# Nanobody mutations against a RidA family protein

The target was a RidA family protein from Actinomadura sp.

Target sequence: MAAEIIRINPESLHETPGYHHITVAEAGRTAHLAGQCPLDRSGSLVGPGSIEAQVDQVVENALAALAAVEARPQDVVRSVIYVRSDDREDLSTAWSRLTASDLGPAFTSASTLLGVAQLGFPGQLVEVDLTAALPG

Starting nanobody, numbered sequentially along the chain: EVQLLESGGGLVQPGGSLRLSCAASGRTGSINAMAWFRQAPGKERELVSEIGWMGDTNYADSVKGRFTISRDNSKNTLYLQMNSLKPEDTAVYYCNARTVKGADFIDYWGQGTLVTVSS

In silico complex, binder last:
């Protein structure tokens, strides 16, 4: 059975362009994914200097991690997106690329988008942290 | 539940300019991205330019430096400023809005506006 997830935008809050203010899941199993980084299977950075190329690798990795627990992108209830940049346009680029990807339904969940000074791996520009509700 | 209405097409000489407009109405707060596509006779519809919710832009190589996409959020209107027009820009231009419904992205399309570039 698919997990039942309710997406809510209260009328008292601003309209949102894709994400929802609130995601509610029934009590049950929850998958907490580690932040997904733009590394290939060997641990090498993919797409140095390119937010878009790094997003593509993060998408591939996040889809693989979700599949390992039999979760779909629409089962994601919470996402946090980190972009190493102080330029708002870089955040825009990452968001647009993520929402247009096969991982896009994950970003209809309660989502946070942040620019940060640094990420953990050398050359890393993007990291995506997801939480999914699993079917009972 | 989003309606898109294009305007501004017409006949123009090579080297001229046109400004296309696309008025969005309905549940416009759910729009994730907007774009212009075009379709020339006998060809497939192709992306011309897109603009994300936060203003990031992307352009087809064939129009870079000549076309500028912009959005006026106060009027829910998308624009395409087309300069240095060439005969190969002749096409029907379509406005597109990608919206969110639940966990799904839904595309809405306008009816199109014809741009003809000829002497």
């Amino acid at each position: 059975m698919a997990a039942e997830i309710i997406r809510i935008n209260p009328e008292s809050l601003h309209e949102t362009p894709g994400y929802h203010h609130i995601t509610v899941a029934e009590a049950g199993r929850t998958a907490h994914l580690a932040g997904q980084c733009p590394l290939d299977r060997s641990g090498s950075l993919v797409g140095p200097g390119s937010i878009e190329a790094q997003v593509d690798q993060v998408v591939e990795n996040a889809l693989a991690a979700l599949a390992a627990v039999e979760a779909r992108p629409q089962d994601v209830v919470r996402s946090v997106i980190y972009v190493r940049s102080d330029d708002r346009e870089d955040l825009s680029t990452a968001w647009s690329r993520l929402t247009a990807s096969d991982l896009g339904p994950a970003f209809t969940s309660a989502s946070t988008l942040l620019g940060v000074a640094q990420l953990g791996f050398p050359g890393q520009l993007v990291e995506v942290d997801l939480t999914a509700a699993l079917p009972g | 539940e989003v309606q898109l209405l294009e305007s501004g097409g017409g006949l123009v000489q090579p080297g001229g300019s046109l400004r296309l407009s696309c008025a969005a109405s309905g549940r416009t707060g759910s729009i994730n991205a907007m774009a212009w596509f075009r379709q020339a006779p006998g060809k497939e519809r192709e992306l011309v330019s897109e603009i994300g919710w936060m203003g990031d832009t992307n352009y087809a190589d064939s129009v870079k430096g000549r076309f500028t996409i912009s959005r006026d959020n106060s009027k829910n209107t998308l624009y395409l400023q087309m300069n240095s027009l060439k005969p190969e820009d002749t096409a029907v231009y379509y406005c597109n809005a990608r919206t969110v419904k639940g966990a799904d992205f839904i595309d809405y399309w306008g009816q199109g506006t014809l741009v003809t570039v000829s002497s």

All structures and effects on binding described here were computed, and none was measured.

Trial 1. The nanobody mutations Ile31Pro + Arg98Ser had a negative predicted effect relative to the starting design, which remained the template. Ile31 in CDR1 had only grazed target Pro17, as had Arg98 in CDR3 against target Ala100. The variant could not be placed confidently, and such faint contacts did not explain why, although proline may have constrained the loop.

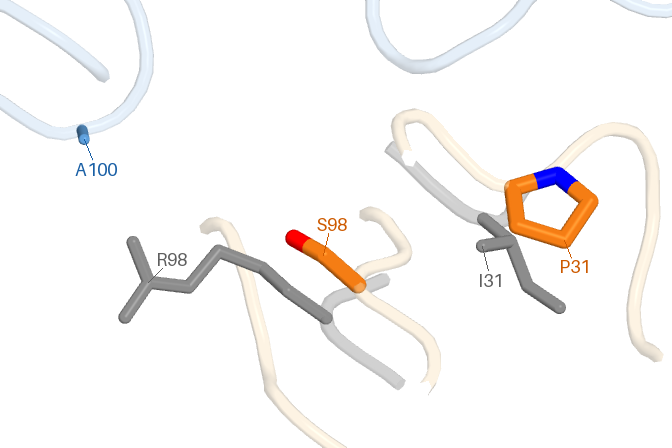
Ile31Pro + Arg98Ser with target Ala100; close-ups show old side chains in gray, new ones in orange and target residues in blue. Each close-up shows one of several predicted models, with close polar atoms joined by dashes; the text counts only contacts that most of the models share.

Trial 2. For Ser30Asp + Phe105Leu, the predicted effect was strongly negative. Ser30 in CDR1 had brushed target Thr16, while Phe105 in CDR3 had rested against target Thr99, Gly104 and Thr108. No reliable pose emerged. Leucine may have covered that patch less well than a flat ring, but the new charge at position 30 could also have contributed.

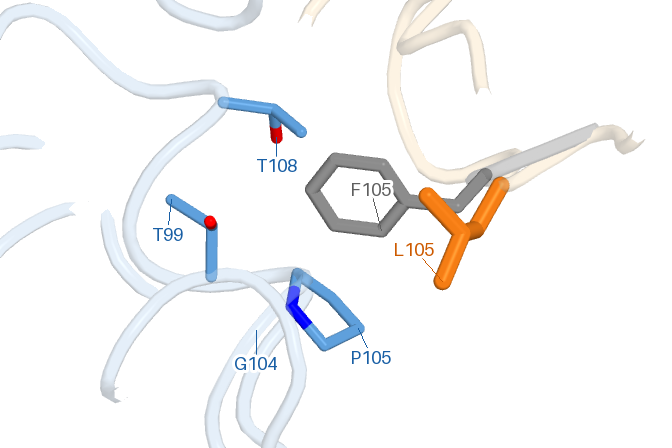
Phe105Leu overlaid on the template's pose, with target Thr99, Gly104, Pro105 and Thr108.

Trial 3. Gly29Val + Asp56Ser + Phe105Met gave a negative predicted effect. Gly29 had lain lightly against target Glu15 and Thr16, and Asp56 in CDR2 had hydrogen-bonded to the target's helical Ser92 and Ser96 while touching Thr93. The variant's pose was uncertain. Serine may have been too short to reach those hydroxyls, and flexible methionine a poor substitute for the ring at 105.

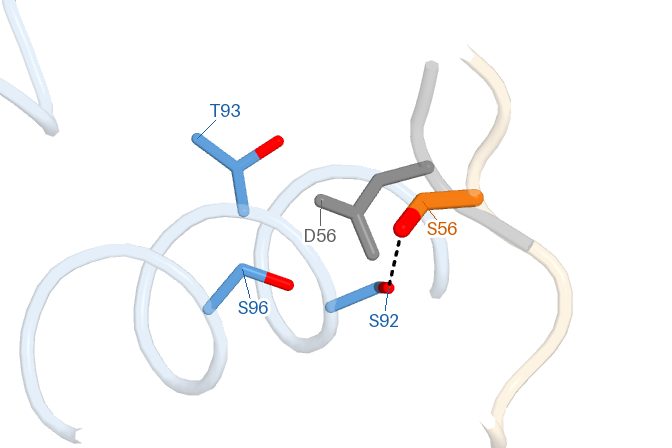
Asp56Ser with target Ser92, Thr93 and Ser96.

Trial 4. The predicted effect of Ile31Leu + Asn32Asp + Phe105Tyr was strongly negative. Asn32 in CDR1 had hydrogen-bonded to target Thr99 and the backbone of target Pro17. Aspartate lacks the amide's donor group, which a bond to the Pro17 carbonyl needs, and tyrosine added a hydroxyl that may have lacked room. Without a dependable pose, neither explanation could be checked.

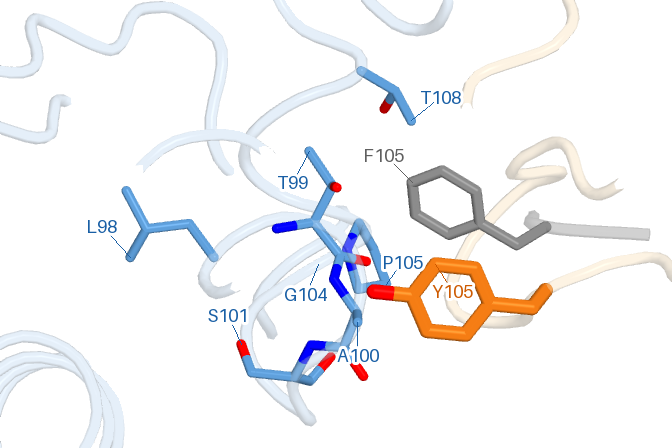
Phe105Tyr overlaid on the template's pose, with target residues including Thr99, Gly104, Pro105 and Thr108.

Trial 5. Asn32Ile + Trp53Phe produced a strongly negative predicted effect. Isoleucine could not make the side-chain hydrogen bonds of Asn32, whereas phenylalanine kept an aromatic face where Trp53, in CDR2, had lain against target Pro17. The model settled on no clear pose, but chemistry made position 32 the likelier cause.

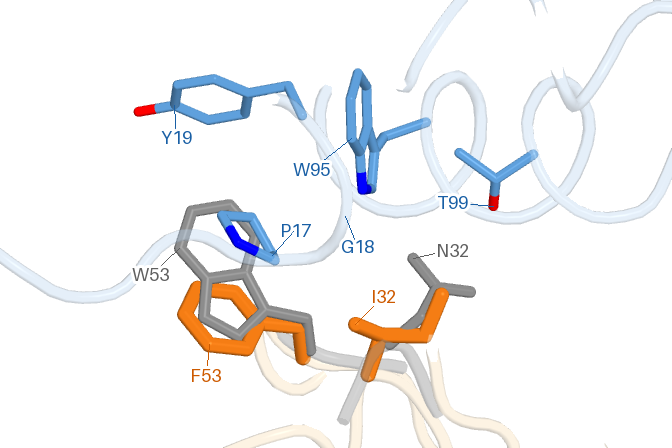
Asn32Ile + Trp53Phe with target Pro17, Gly18, Tyr19, Trp95 and Thr99.

Trial 6. With Gly55Ala + Asp56Leu + Phe105Pro, the predicted effect was strongly negative. Gly55 had only skimmed target Ser92, but leucine removed the carboxylate that bonded to target Ser92 and Ser96, and proline removed the aromatic ring from CDR3. Weakening both sites at once plausibly explained the lack of a credible pose.

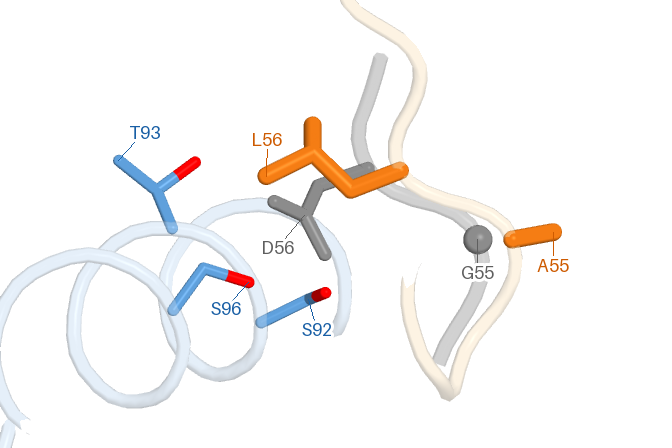
Asp56Leu + Gly55Ala with target Ser92, Thr93 and Ser96.

Trial 7. Asp56Arg + Gly102Arg had a strongly negative predicted effect. A long cation replaced the compact acceptor facing the target's serines. Another replaced Gly102 in CDR3, which had sat close to target Arg7, His20 and Thr108. Lost hydrogen bonds, crowding or repulsion from Arg7 could each have mattered, and no trustworthy pose was available to distinguish them.

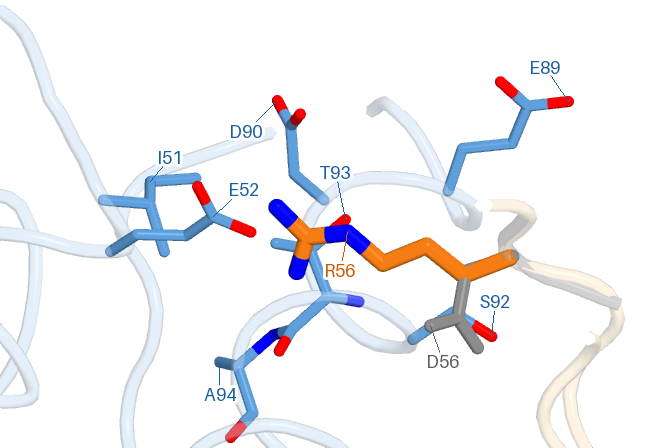
Asp56Arg overlaid on the template's pose, with target residues including Glu89, Asp90, Ser92 and Thr93.

Trial 8. The pair Trp53Val + Ala103His was predicted to have a strongly negative effect. Valine offered target Pro17 much less surface than tryptophan had. Histidine, in turn, may have been too bulky where the methyl group of Ala103 in CDR3 had met target Gln74. The variant's placement remained unresolved.

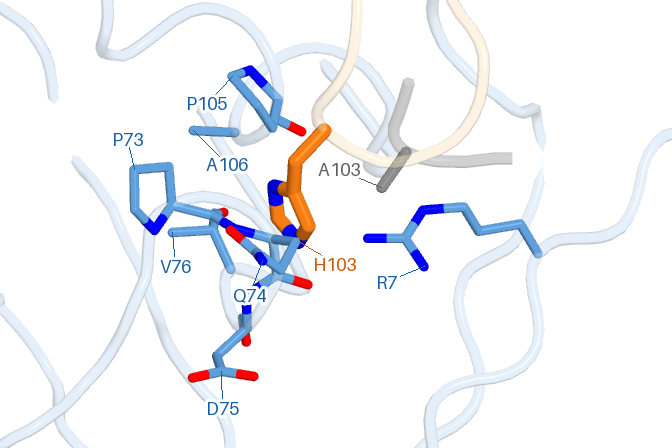
Ala103His overlaid on the template's pose, with target residues including Arg7, Gln74 and Pro105.

Trial 9. For Thr28Arg + Gly55Arg + Gly102Tyr, the predicted effect was negative. Thr28 in CDR1 had made no lasting target contact, and the glycines only marginal ones, so lost contacts hardly explained the uncertain pose. The glycines may have provided clearance or backbone shapes that large residues could not.

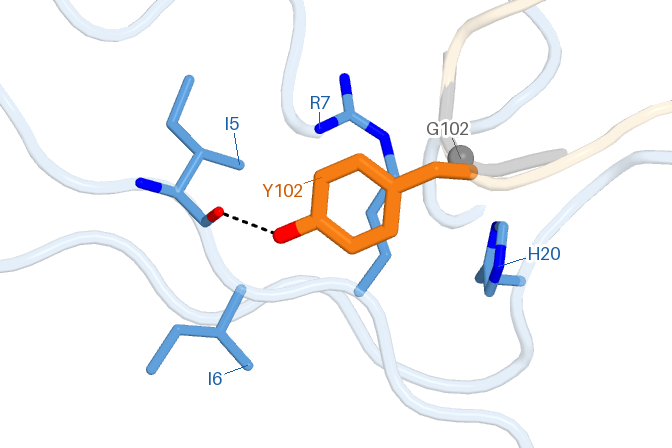
Gly102Tyr with target Ile5, Ile6, Arg7 and His20.

Trial 10. Asn32Val + Trp53Asn + Met54Ser gave a strongly negative predicted effect. Met54 in CDR2 had leaned on target Ser92 and bonded through its backbone to target Arg88. The mutations made a hydrogen-bonding position nonpolar and turned large hydrophobic neighbors into smaller polar ones. That probably mismatched the surface around target Pro17 and Ser92, and no convincing pose was found.

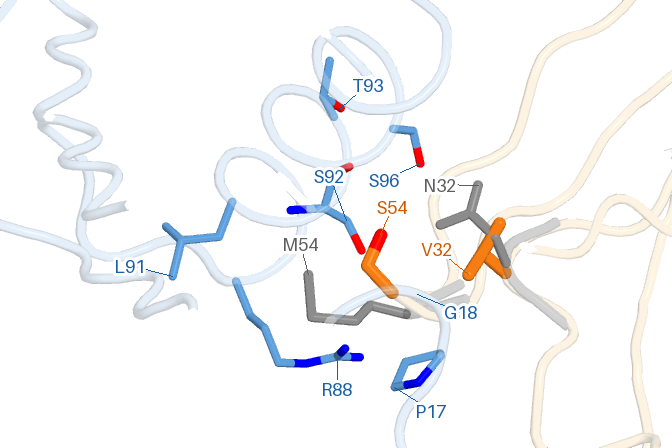
Met54Ser + Asn32Val overlaid on the template's pose, with target residues including Pro17, Gly18, Arg88 and Ser92.

Trial 11. Gly29Asn + Trp53Phe + Val100Ala had a positive predicted effect, and the variant became the template. Asn29 packed against target Glu15 and formed a backbone-to-backbone hydrogen bond with target Thr16, where glycine had merely brushed both. Phe53 kept the contact with target Pro17, pointing to Asn32Ile as the problem in trial 5. In CDR3, the nanobody's Ala100 retained valine's contact with target Gly18 but gave up target Thr108, while Phe105 now reached Gly18 too. The smaller side chain may have let the ring settle closer, although no mutation was tested alone.

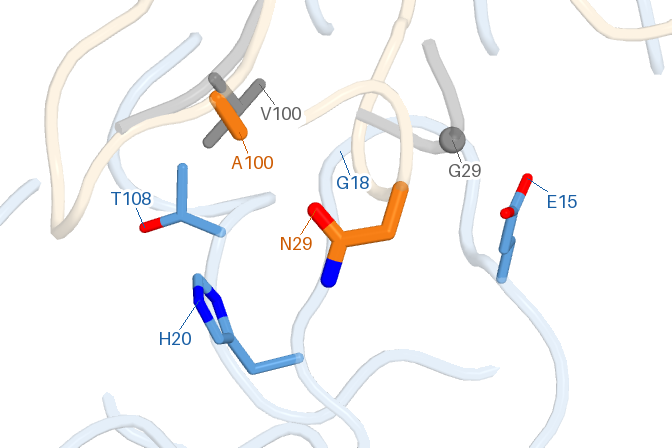
Val100Ala + Gly29Asn with target Glu15, Gly18, His20 and Thr108.

Trial 12. Against this template, Asn32His + Ala103His + Phe105His had a strongly negative predicted effect. Histidine was bulkier than the residues that had met target Pro17 and Thr99 from position 32 and target Gln74 from 103. At 105 it was smaller and more polar than phenylalanine. Any of these mismatches could have accounted for the absence of a reliable pose.

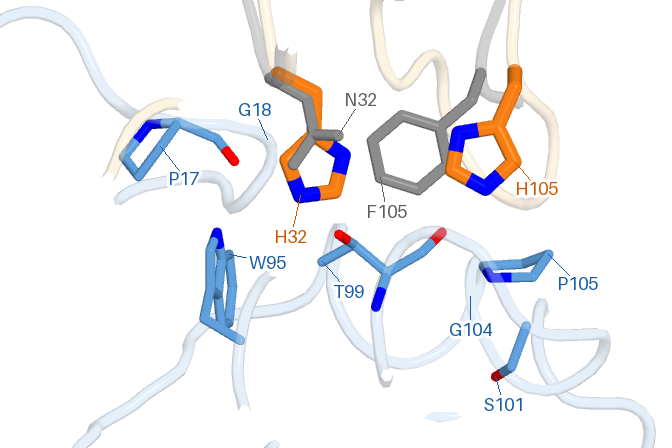
Phe105His + Asn32His overlaid on the template's pose, with target residues including Pro17, Trp95, Thr99 and Gly104.

Trial 13. The predicted effect of Ser30Gly + Met54Phe was positive, and both were carried into the template. Ser30 had only grazed target Asn9, Thr16 and Gly18, whereas Gly30 bonded backbone to backbone with Thr16, and the Asn29 side chain now bonded to that residue's backbone too. Phe54 kept methionine's packing against target Ser92 and Trp95 and added target Pro17, bridging the target's loop and helix. A closer CDR1 and this broader ring apparently outweighed the loss of position 54's contacts with target Arg88 and Leu113 and of the Asp56 backbone bond to Ser92.

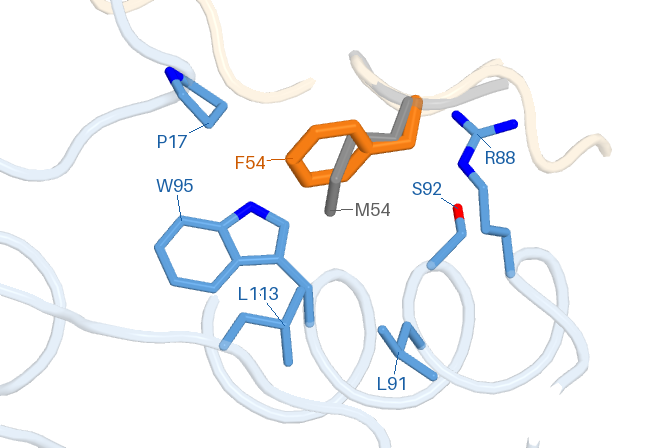
Met54Phe with target Pro17, Arg88, Leu91, Ser92, Trp95 and Leu113.

Trial 14. Asn29Gly + Phe105Thr produced a strongly negative predicted effect. Glycine removed the side chain that had engaged target Glu15 and Thr16. Threonine was probably too small to span target Gly18, Thr99, Gly104 and Thr108 as the ring had. The variant could not be positioned with confidence.

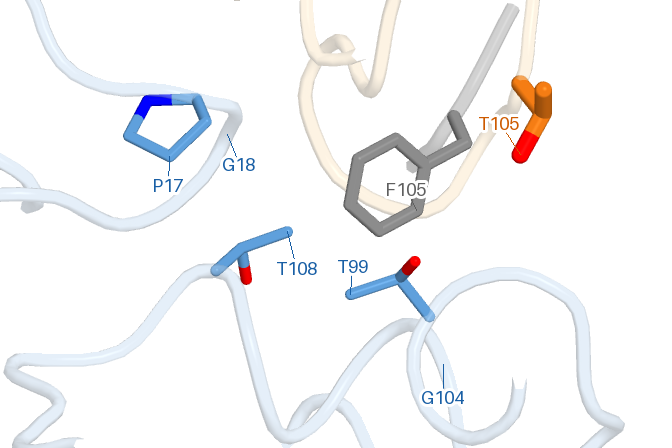
Phe105Thr with target Pro17, Gly18, Thr99, Gly104 and Thr108.

Trial 15. With Gly30Thr + Gly55Ala, the predicted effect was strongly negative. Thr30 made only glancing contact with target Asn9 and Thr16 through Gly18, and the hydrogen bonds to Thr16 from both Gly30 and Asn29 disappeared. Ala55 lost glycine's faint contact with target Ser92. A branched side chain at 30 probably held CDR1 away from the target's backbone, though Ala55 may have shared the cost.

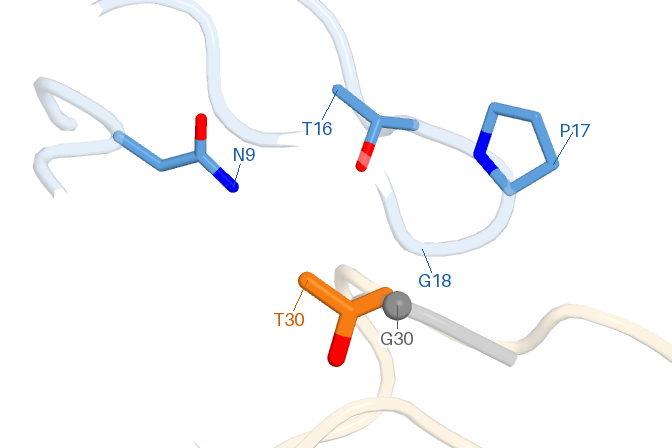
Gly30Thr with target Asn9, Thr16, Pro17 and Gly18.

Trial 16. Phe105Trp + Ile106Val had a positive predicted effect, and both were kept. Trp105 retained phenylalanine's contacts, extended to target Pro105 and hydrogen-bonded to the backbone of target Gly104, as an indole NH can and a phenyl ring cannot. Asn32 exchanged its bond to the target's Pro17 backbone for one to target Trp95 and packed against both residues, while Arg98 lost a bond to the backbone of target Thr99. Neither residue at 106 made steady target contact, so tryptophan was the likelier source of the gain.

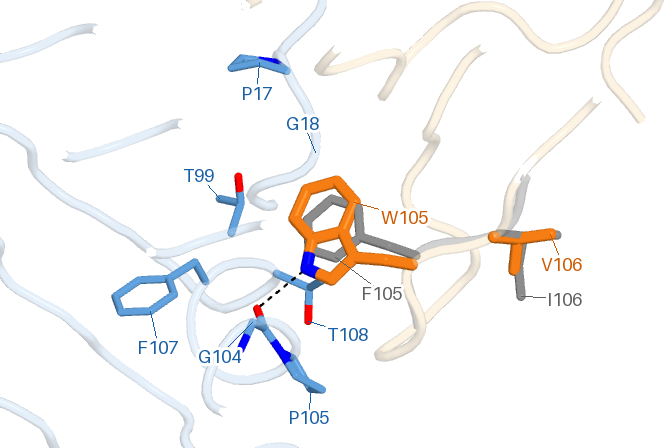
Phe105Trp + Ile106Val with target residues including Gly18, Thr99, Gly104, Pro105 and Thr108.

The best design came from trial 16 and carried Gly29Asn + Ser30Gly + Trp53Phe + Met54Phe + Val100Ala + Phe105Trp + Ile106Val. Its interface was modelled with confidence, and its predicted binding was far better than that of the starting nanobody.

Final sequence: EVQLLESGGGLVQPGGSLRLSCAASGRTNGINAMAWFRQAPGKERELVSEIGFFGDTNYADSVKGRFTISRDNSKNTLYLQMNSLKPEDTAVYYCNARTAKGADWVDYWGQGTLVTVSS

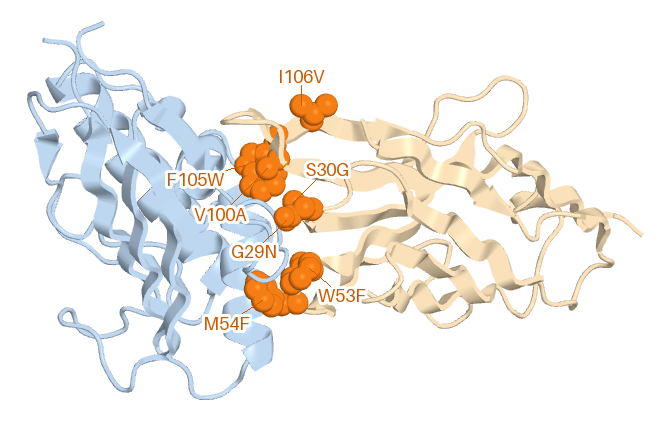
The final complex, with the target in pale blue, the nanobody in pale orange and side chains that differ from the start as orange spheres.

The predictions favored a nanobody that gripped the target's Glu15 to Gly18 loop together with the helical surface from Ser92 to Thr108. In CDR1, this meant Asn29 and Gly30 bonding to the backbone of target Thr16, and the small amide of Asn32 bonding to target Trp95 and Thr99. In CDR2, it meant aromatic rings at 53 and 54 against target Pro17, the latter also reaching Ser92, Trp95 and, in the final model, Leu113. Asp56 supplied a short acceptor for target Ser92 and Ser96. In CDR3, alanines at 100 and 103 suited target Gly18 and Gln74, and tryptophan at 105 offered both a broad surface and a donor for the backbone of target Gly104.

The predictions disfavored variants that replaced Asn32 or Asp56, enlarged Gly55, Gly102 or Ala103, put aspartate or threonine at 30, lost the ring at 53, or placed anything tried other than phenylalanine or tryptophan at 105. Because every trial combined mutations, these preferences for individual positions remained inferences.